User: An arginine on a strand of my target, a DUF1349-domain-containing protein from leotiomyceta, forms the only salt bridge to a 67-residue minibinder.

Target: MPPESSSFTPLNIPSNSVPEWMGTFTLSAPPNSNLWRKPPARDTSTAPILYTSLSSPFVSAEVTVSANWEFEWDQAGLVIFAGGVPLAGQAAALLRSAQGNAPPAYTPPQPATKWVKVGLEYCYSACHATSVCANSEGADWSLTALPPCRAGRSDLRIKMERLGDALWVWFEDDRDGWKKLREVTWFFWGVEDKAIRVGVYASRPANLHPSIYPRGTSGGGGDREIRARRGQRELVVDFDGLEIR

Starting binder: SRREELRRQRAALAAALDRLPPGPDAFAQMIAIAIRFLKGFQGKDPDIREEHFEFVANEIEFRAAQQ

Backbone model:
């Protein structure tokens, strides 16, 4: 059973677009949306995310994702944070400033929040299993070719689970069942004082320019075509069978 | 329950933000409302406070963009 929708916190999407049922739903991502980290601590956090904060130790999460993948780096799947989500934006900056949250001179800098995202990613005109882990050093990205029985498929069921201090990541193969994609041996180490946040993300990192609407396409039928093309700018991801334990 | 209390608190925040008239001061007033909302969680677990911070920041960002 998925958690109730009221337990989810939306990021980079309007709160009125949170689905009523978190077992089967969609999430849309605009162009230029990503979750990434480069040294030194240069975070990008513009991807739509729906997460729930766990009050008990994380056990596992799984979901099936599918979409009409179109542009290089279109992706979606599960995401997990060991602590606070990096925020960008004017409101977050002003709220921090207004609260006087300058640390005392003797407080050491806090490490960047660890996170992992996993799912499907469209690259080289095909879907791949994607995984990225991030820590204080930055992000580490890997693409894995899907097995032959899943070649040409646009869907994948993925799972994360906790085994000791490690986060194990799996994808489901039609014939072999769960196959290991990645192990992050350090994900849960040293985070006993942090709430784990788990959820889904969607991301369309490609930059789509307004120039795809040429000036010569004037107002006759243009409004309908512009609205249709506007809808095509967003990646719409179908999520099915979300479970978080 | 805690989840019901959270839902009520978030609804109250949204209602307060919705009552603000449009104008040049609206964004600053949203920030002031948000600061008062967040003060209600002083003394709570740091992760709880941070989750509310993330929710409030998202709420203001999208309302400001619609103005």
């Amino acid at each position: 059973m998925p958690p109730e929708s009221s337990s989810f916190t939306p990021l980079n999407i309007p709160s009125n677009s949170v689905p009523e049922w978190m077992g089967t739903f969609t999430l849309s991502a605009p162009p230029n949306s990503n979750l990434w980290r480069k040294p030194p601590a240069r975070d990008t956090s513009t991807a739509p995310i729906l997460y729930t904060s766990l009050s008990s130790p994380f056990v596992s999460a799984e979901v099936t994702v599918s979409a009409n993948w179109e542009f290089e780096w279109d992706q979606a799947g599960l995401v997990i944070f060991a602590g606070g989500v990096p925020l960008a934006g004017q409101a977050a900056a002003l709220l921090r400033s207004a609260q006087g949250n300058a640390p005392p001179a003797y407080t050491p800098p806090q490490p960047a929040t660890k996170w992992v995202k996993v799912g499907l990613e469209y690259c080289y005109s095909a879907c791949h299993a994607t995984s990225v882990c991030a820590n204080s050093e930055g992000a580490d990205w890997s693409l894995t070719a899907l097995p032959p029985c899943r070649a040409g498929r646009s869907d994948l069921r993925i799972k994360m689970e906790r085994l000791g201090d490690a986060l194990w990541v799996w994808f489901e193969d039609d014939r072999d069942g769960w196959k290991k994609l990645r192990e992050v041996t350090w994900f849960f180490w040293g985070v006993e004082d942090k709430a784990i946040r788990v959820g889904v993300y969607a991301s369309r990192p490609a930059n789509l320019h307004p120039s795809i609407y040429p000036r010569g396409t004037s107002g006759g039928g243009g409004d309908r075509e512009i609205r249709a093309r506007r809808g095509q700018r967003e990646l719409v991801v179908d999520f099915d069978g979300l479970e978080i334990r | 329950s805690r989840r019901e209390e959270l839902r009520r608190q978030r609804a109250a925040l949204a209602a307060a933000l919705d009552r603000l008239p449009p104008g040049p001061d609206a964004f600053a007033q949203m920030i002031a409302i948000a600061i008062r909302f967040l003060k209600g969680f002083q003394g709570k677990d740091p992760d709880i406070r941070e989750e509310h911070f993330e929710f409030v920041a998202n709420e203001i960002e999208f309302r400001a963009a619609q103005q």

How should I read the variants?

Expert: Every structure and every effect on binding described here is predicted by computation, not measured. Each variant is compared with the reference, the best design so far, which is initially your starting binder.

User: What does L6F/A34G do?

Expert: The modelled interface improves, and this variant becomes the reference. In binder helix 2, Ala34 rests against target Leu95, which Gly34 only grazes. In helix 1, neither Leu6 nor Phe6 holds a steady contact, though binder Arg3 now meets target Ser7. Neither mutation can be credited alone.

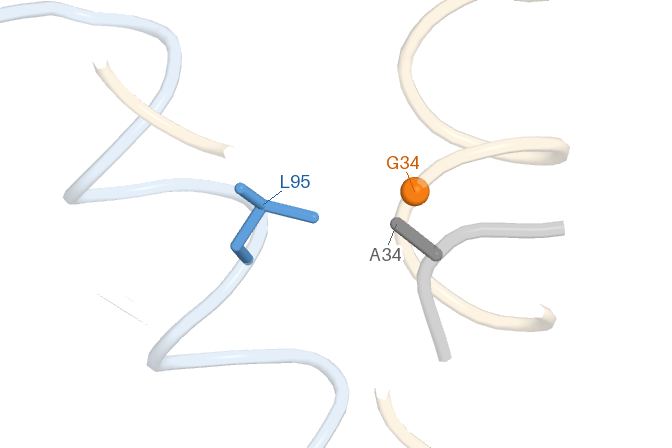
A34G beside target Leu95, with the old side chain gray, the new one orange and the target's residues blue. Here and below, any dashes link polar atoms that lie close in one sampled model; only those that persist from model to model count as bonds in the text.

User: And G34Y?

Expert: The modelled interface deteriorates sharply. Glycine lies just within reach of target Leu95, whereas tyrosine yields no reliable placement. There is probably no room for a ring.

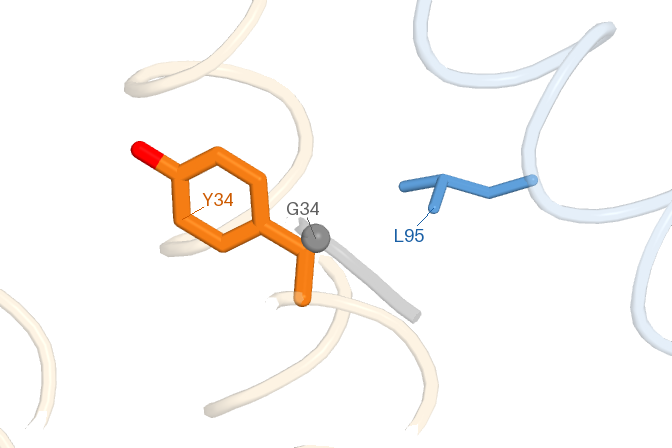
G34Y with target Leu95.

User: What about F27K/F62R?

Expert: This pair makes the modelled interface deteriorate greatly. Binder Phe27, in helix 2, covers target Gln90, Ala91 and Leu94, while lysine only hydrogen-bonds to Gln90. Binder Phe62, in helix 3, lies on target Ile13 and Pro14, while arginine keeps just Ile13. Charged groups likely suit these largely nonpolar patches poorly, though the two effects are not separated here.

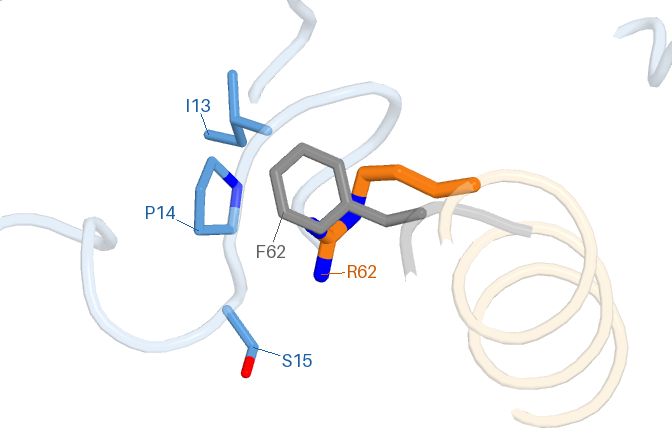
F62R with target Ile13, Pro14 and Ser15.

User: How does E51H fare in helix 3?

Expert: The modelled interface deteriorates. Histidine keeps glutamate's hydrogen bond to target Thr9, but binder Arg3 and Glu50 lose their packing against target Ser7 and Gly84, respectively. The negative charge may matter, since target Arg197 is nearby.

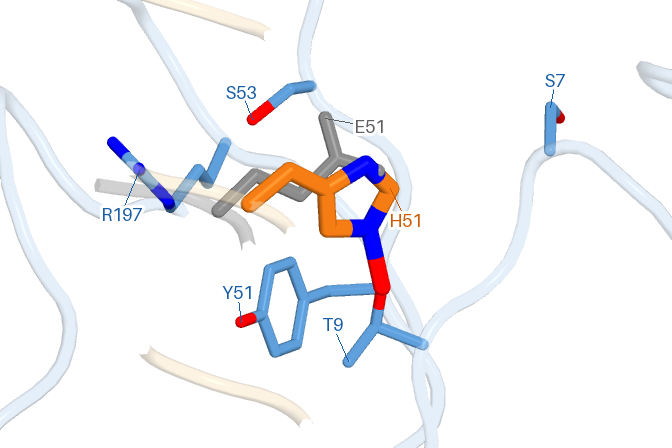
E51H among target Thr9, Tyr51, Ser53 and Arg197.

User: And I35A, in helix 2?

Expert: The modelled interface holds about level, so the reference stays. Contacts shift elsewhere, but alanine still touches target Ala98 as isoleucine does, suggesting that the extra bulk is dispensable.

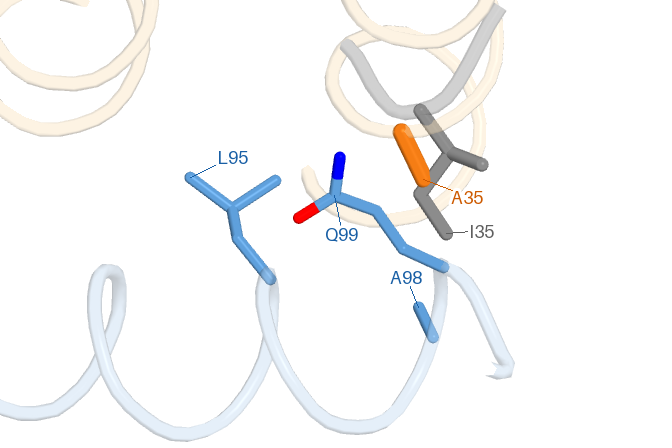
I35A near target Leu95, Ala98 and Gln99.

User: What happens with F53A?

Expert: Here the modelled interface deteriorates. From binder helix 3, Phe53 reaches target Leu87, Ala92, Leu95, Arg96 and Gln99. Alanine merely brushes Leu95 and Gln99, presumably leaving bare a surface that the ring buries.

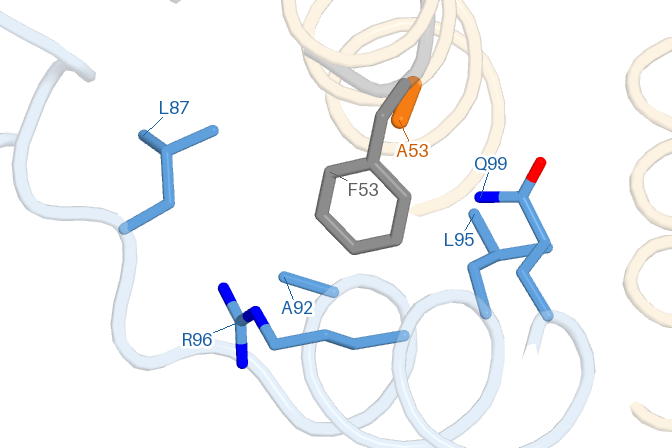
F53A with target Leu87, Ala92, Leu95, Arg96 and Gln99.

User: How about E51M?

Expert: With methionine, the modelled interface deteriorates. The hydrogen bond to target Thr9 gives way to packing against target Ser53. A nonpolar chain seems a poor substitute for a carboxylate among these hydroxyl groups.

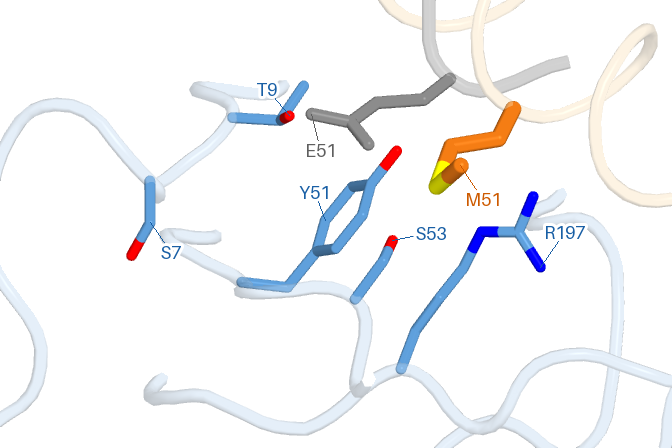
E51M among target Thr9, Tyr51, Ser53 and Arg197.

User: What does R2E do?

Expert: It improves the modelled interface and joins the reference. Neither residue has a stable target contact. Binder Arg3 gains target Ser6, and binder Glu61 bonds to the backbone of target Gln90, while some other contacts disappear. The cause may be indirect, as glutamate near a helix's amino end generally stabilizes it.

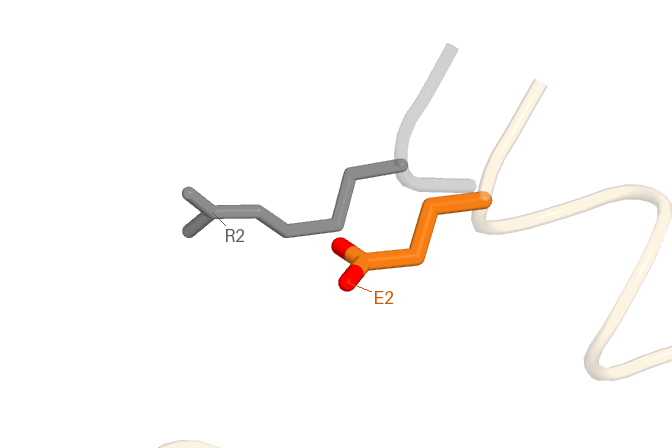
R2E, with no target residue close enough to draw.

User: And G43P?

Expert: The modelled interface improves greatly, making this the new reference. Neither glycine nor proline at this loop position steadily touches the target. Elsewhere, binder Arg7 gains a hydrogen bond to the backbone of target Ser6, and binder Glu51 gains one to target Tyr51, while binder Arg3 and Phe27 lose some packing. Proline may stiffen the loop and so help position the helices.

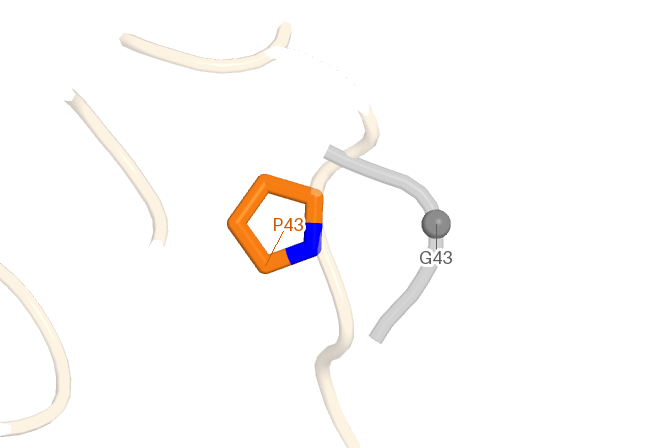
G43P, with no target residue near enough to show.

User: What about E61D, in helix 3?

Expert: The modelled interface is essentially unchanged, and the reference keeps Glu61. Both acids hydrogen-bond to the backbone of target Gln90 and Ala91; aspartate adds a bond to target Gly89 but no longer packs against Ala88. Either carboxylate can apparently cap the start of this target helix.

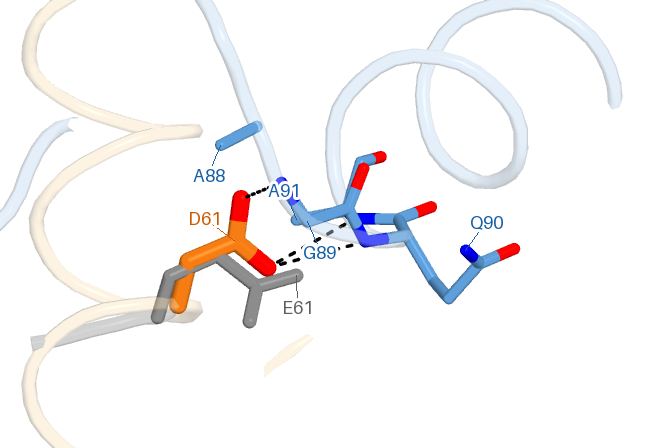
E61D beside target Ala88, Gly89, Gln90 and Ala91.

User: How does F62A compare?

Expert: The modelled interface deteriorates severely. The ring spans target Asn12, Ile13 and Pro14, whereas alanine scarcely reaches the last two. Hydrogen bonds from binder Arg7, Arg10 and Glu51 also vanish, so the ring may anchor more than its own patch.

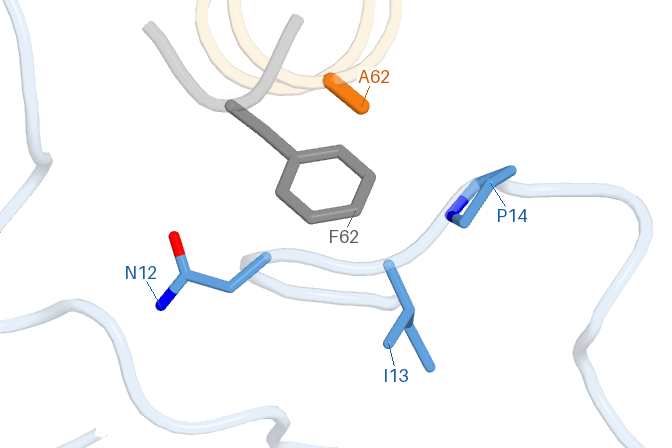
F62A with target Asn12, Ile13 and Pro14.

User: And F6W/E59D?

Expert: They leave the modelled interface much as it is, and neither is carried forward. Binder Trp6 leans on target Thr9, which Phe6 only skims, but binder Glu51 loses its bond to that threonine. In binder helix 3, Glu59 and Asp59 alike hardly reach target Asn16.

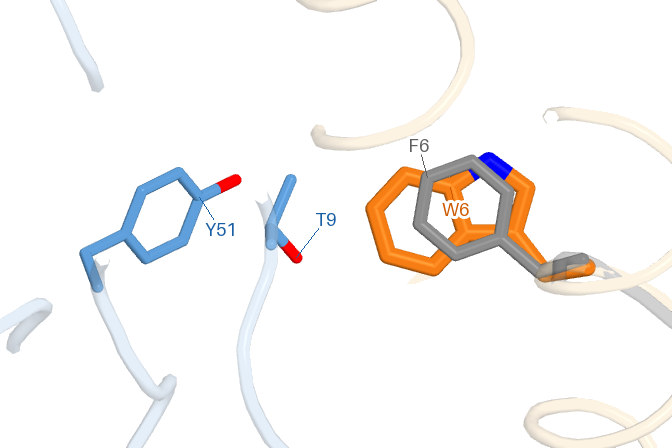
F6W near target Thr9 and Tyr51.

User: What follows from A57M?

Expert: A large deterioration of the modelled interface. Binder Ala57, in helix 3, nestles against target Leu87 and Ala92. Methionine adds target Ala91, but binder Phe53 and Glu54 both lose Leu87, suggesting that the longer chain crowds out its neighbours.

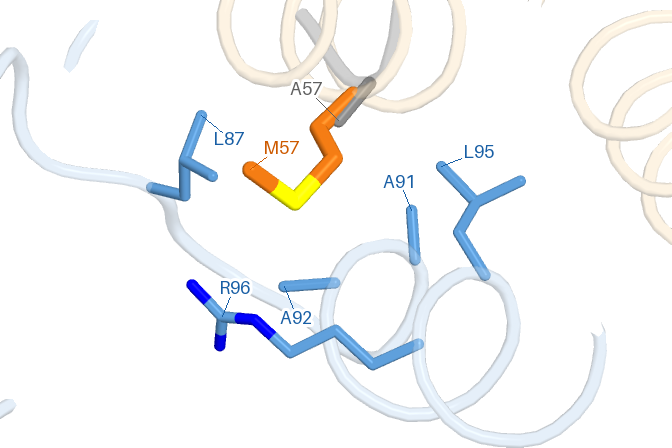
A57M with target Leu87, Ala91 and Ala92.

User: What does E61K do?

Expert: The modelled interface deteriorates. Glutamate's bonds to the backbone of target Gln90 and Ala91 are gone, and lysine makes only glancing contact with target Ser45, Ala88 and Ala91. A likely reason is that its charged amine cannot accept hydrogen bonds from backbone NH groups.

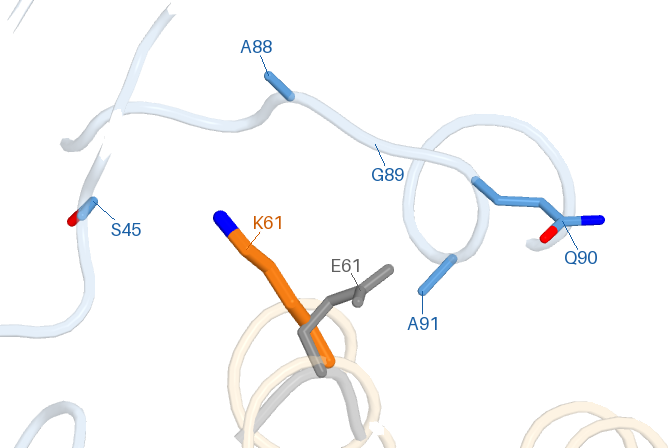
E61K near target Ser45, Ala88, Gln90 and Ala91.

User: And E54Y, in the same helix?

Expert: That mutation also makes the modelled interface deteriorate. Tyrosine retains the packing against target Gly84, Val85 and Leu87, but loses the bond to Val85's backbone and the salt bridge to target Arg197. Packing alone seems unable to replace those polar links.

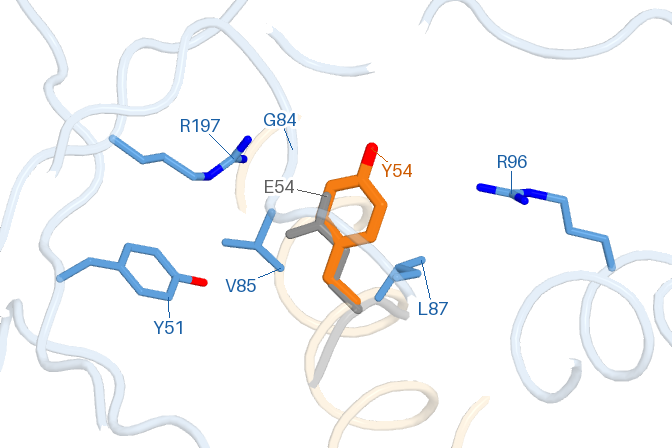
E54Y among target Gly84, Val85, Leu87 and Arg197.

User: How does A57I fare?

Expert: The modelled interface deteriorates, though less than with methionine. Isoleucine adds target Ala91 to alanine's contacts, while binder Phe53 loses target Leu87 and Ala92. Both substitutions point to a space sized for a small residue.

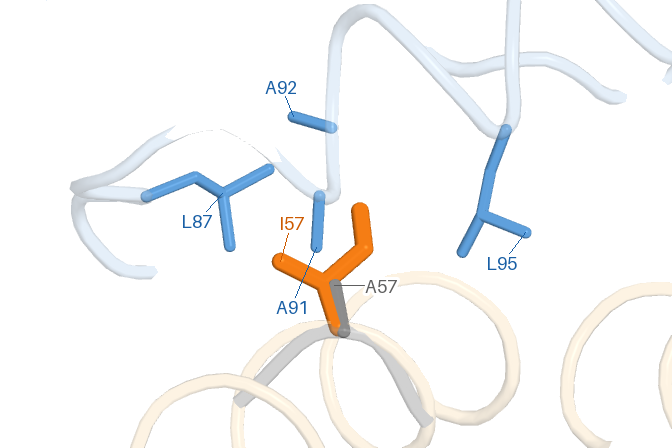
A57I with target Leu87, Ala91, Ala92 and Leu95.

User: What about E51K?

Expert: The modelled interface deteriorates steeply. Binder Glu51 hydrogen-bonds to target Thr9, Tyr51 and Ser53, while lysine only grazes them and target Arg197, which probably repels it. Together with histidine and methionine, this suggests a preference for negative charge.

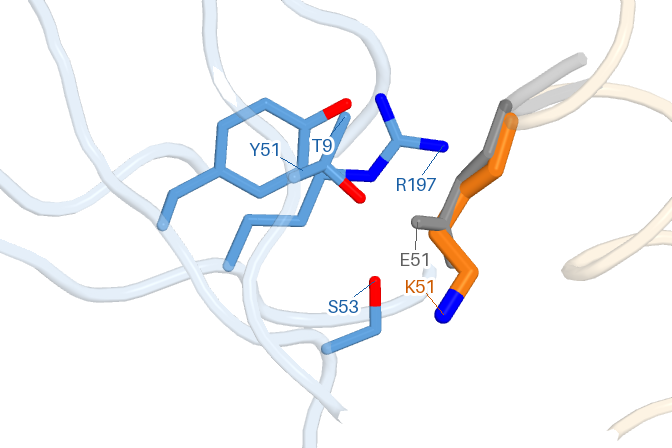
E51K among target Thr9, Tyr51, Ser53 and Arg197.

User: Which design ranks best overall?

Expert: The one carrying R2E/L6F/A34G/G43P, whose modelled interface improves greatly on the start and is predicted with confidence.

Final binder: SEREEFRRQRAALAAALDRLPPGPDAFAQMIAIGIRFLKGFQPKDPDIREEHFEFVANEIEFRAAQQ

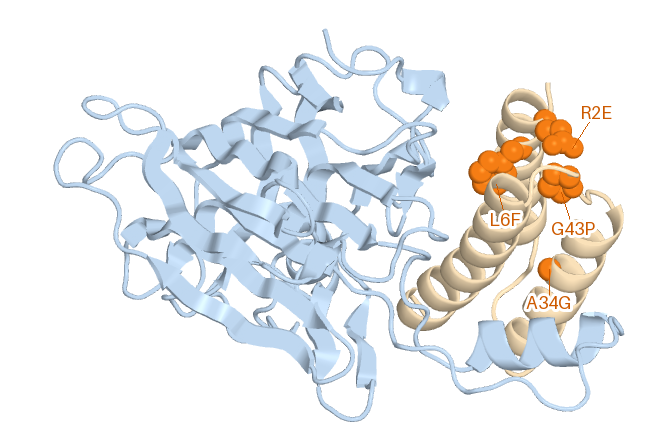
The whole final complex, with the target pale blue, the binder pale orange and side chains that differ from the start as orange spheres.

User: So what does this target want from a binder?

Expert: The predictions favor an interface carried by binder helix 3, with large nonpolar rings in two places: Phe53 against target Leu87, Ala92 and Leu95, and Phe62 over target Ile13 and Pro14. They also favor three binder acids: Glu51 among the hydroxyls of target Thr9, Tyr51 and Ser53, Glu54 paired with target Arg197, and glutamate or aspartate at position 61 facing the backbone of target Gln90 and Ala91.

Elsewhere on the binder, Phe27 looks worth keeping, although its effect is never isolated, and position 35 tolerates alanine. Glu2 and Pro43 are favored without steady target contacts, perhaps because they support the fold.

The predictions argue against bulk at binder positions 34 and 57, trimming the rings at 53 and 62, and replacing the three acids with neutral or positive side chains.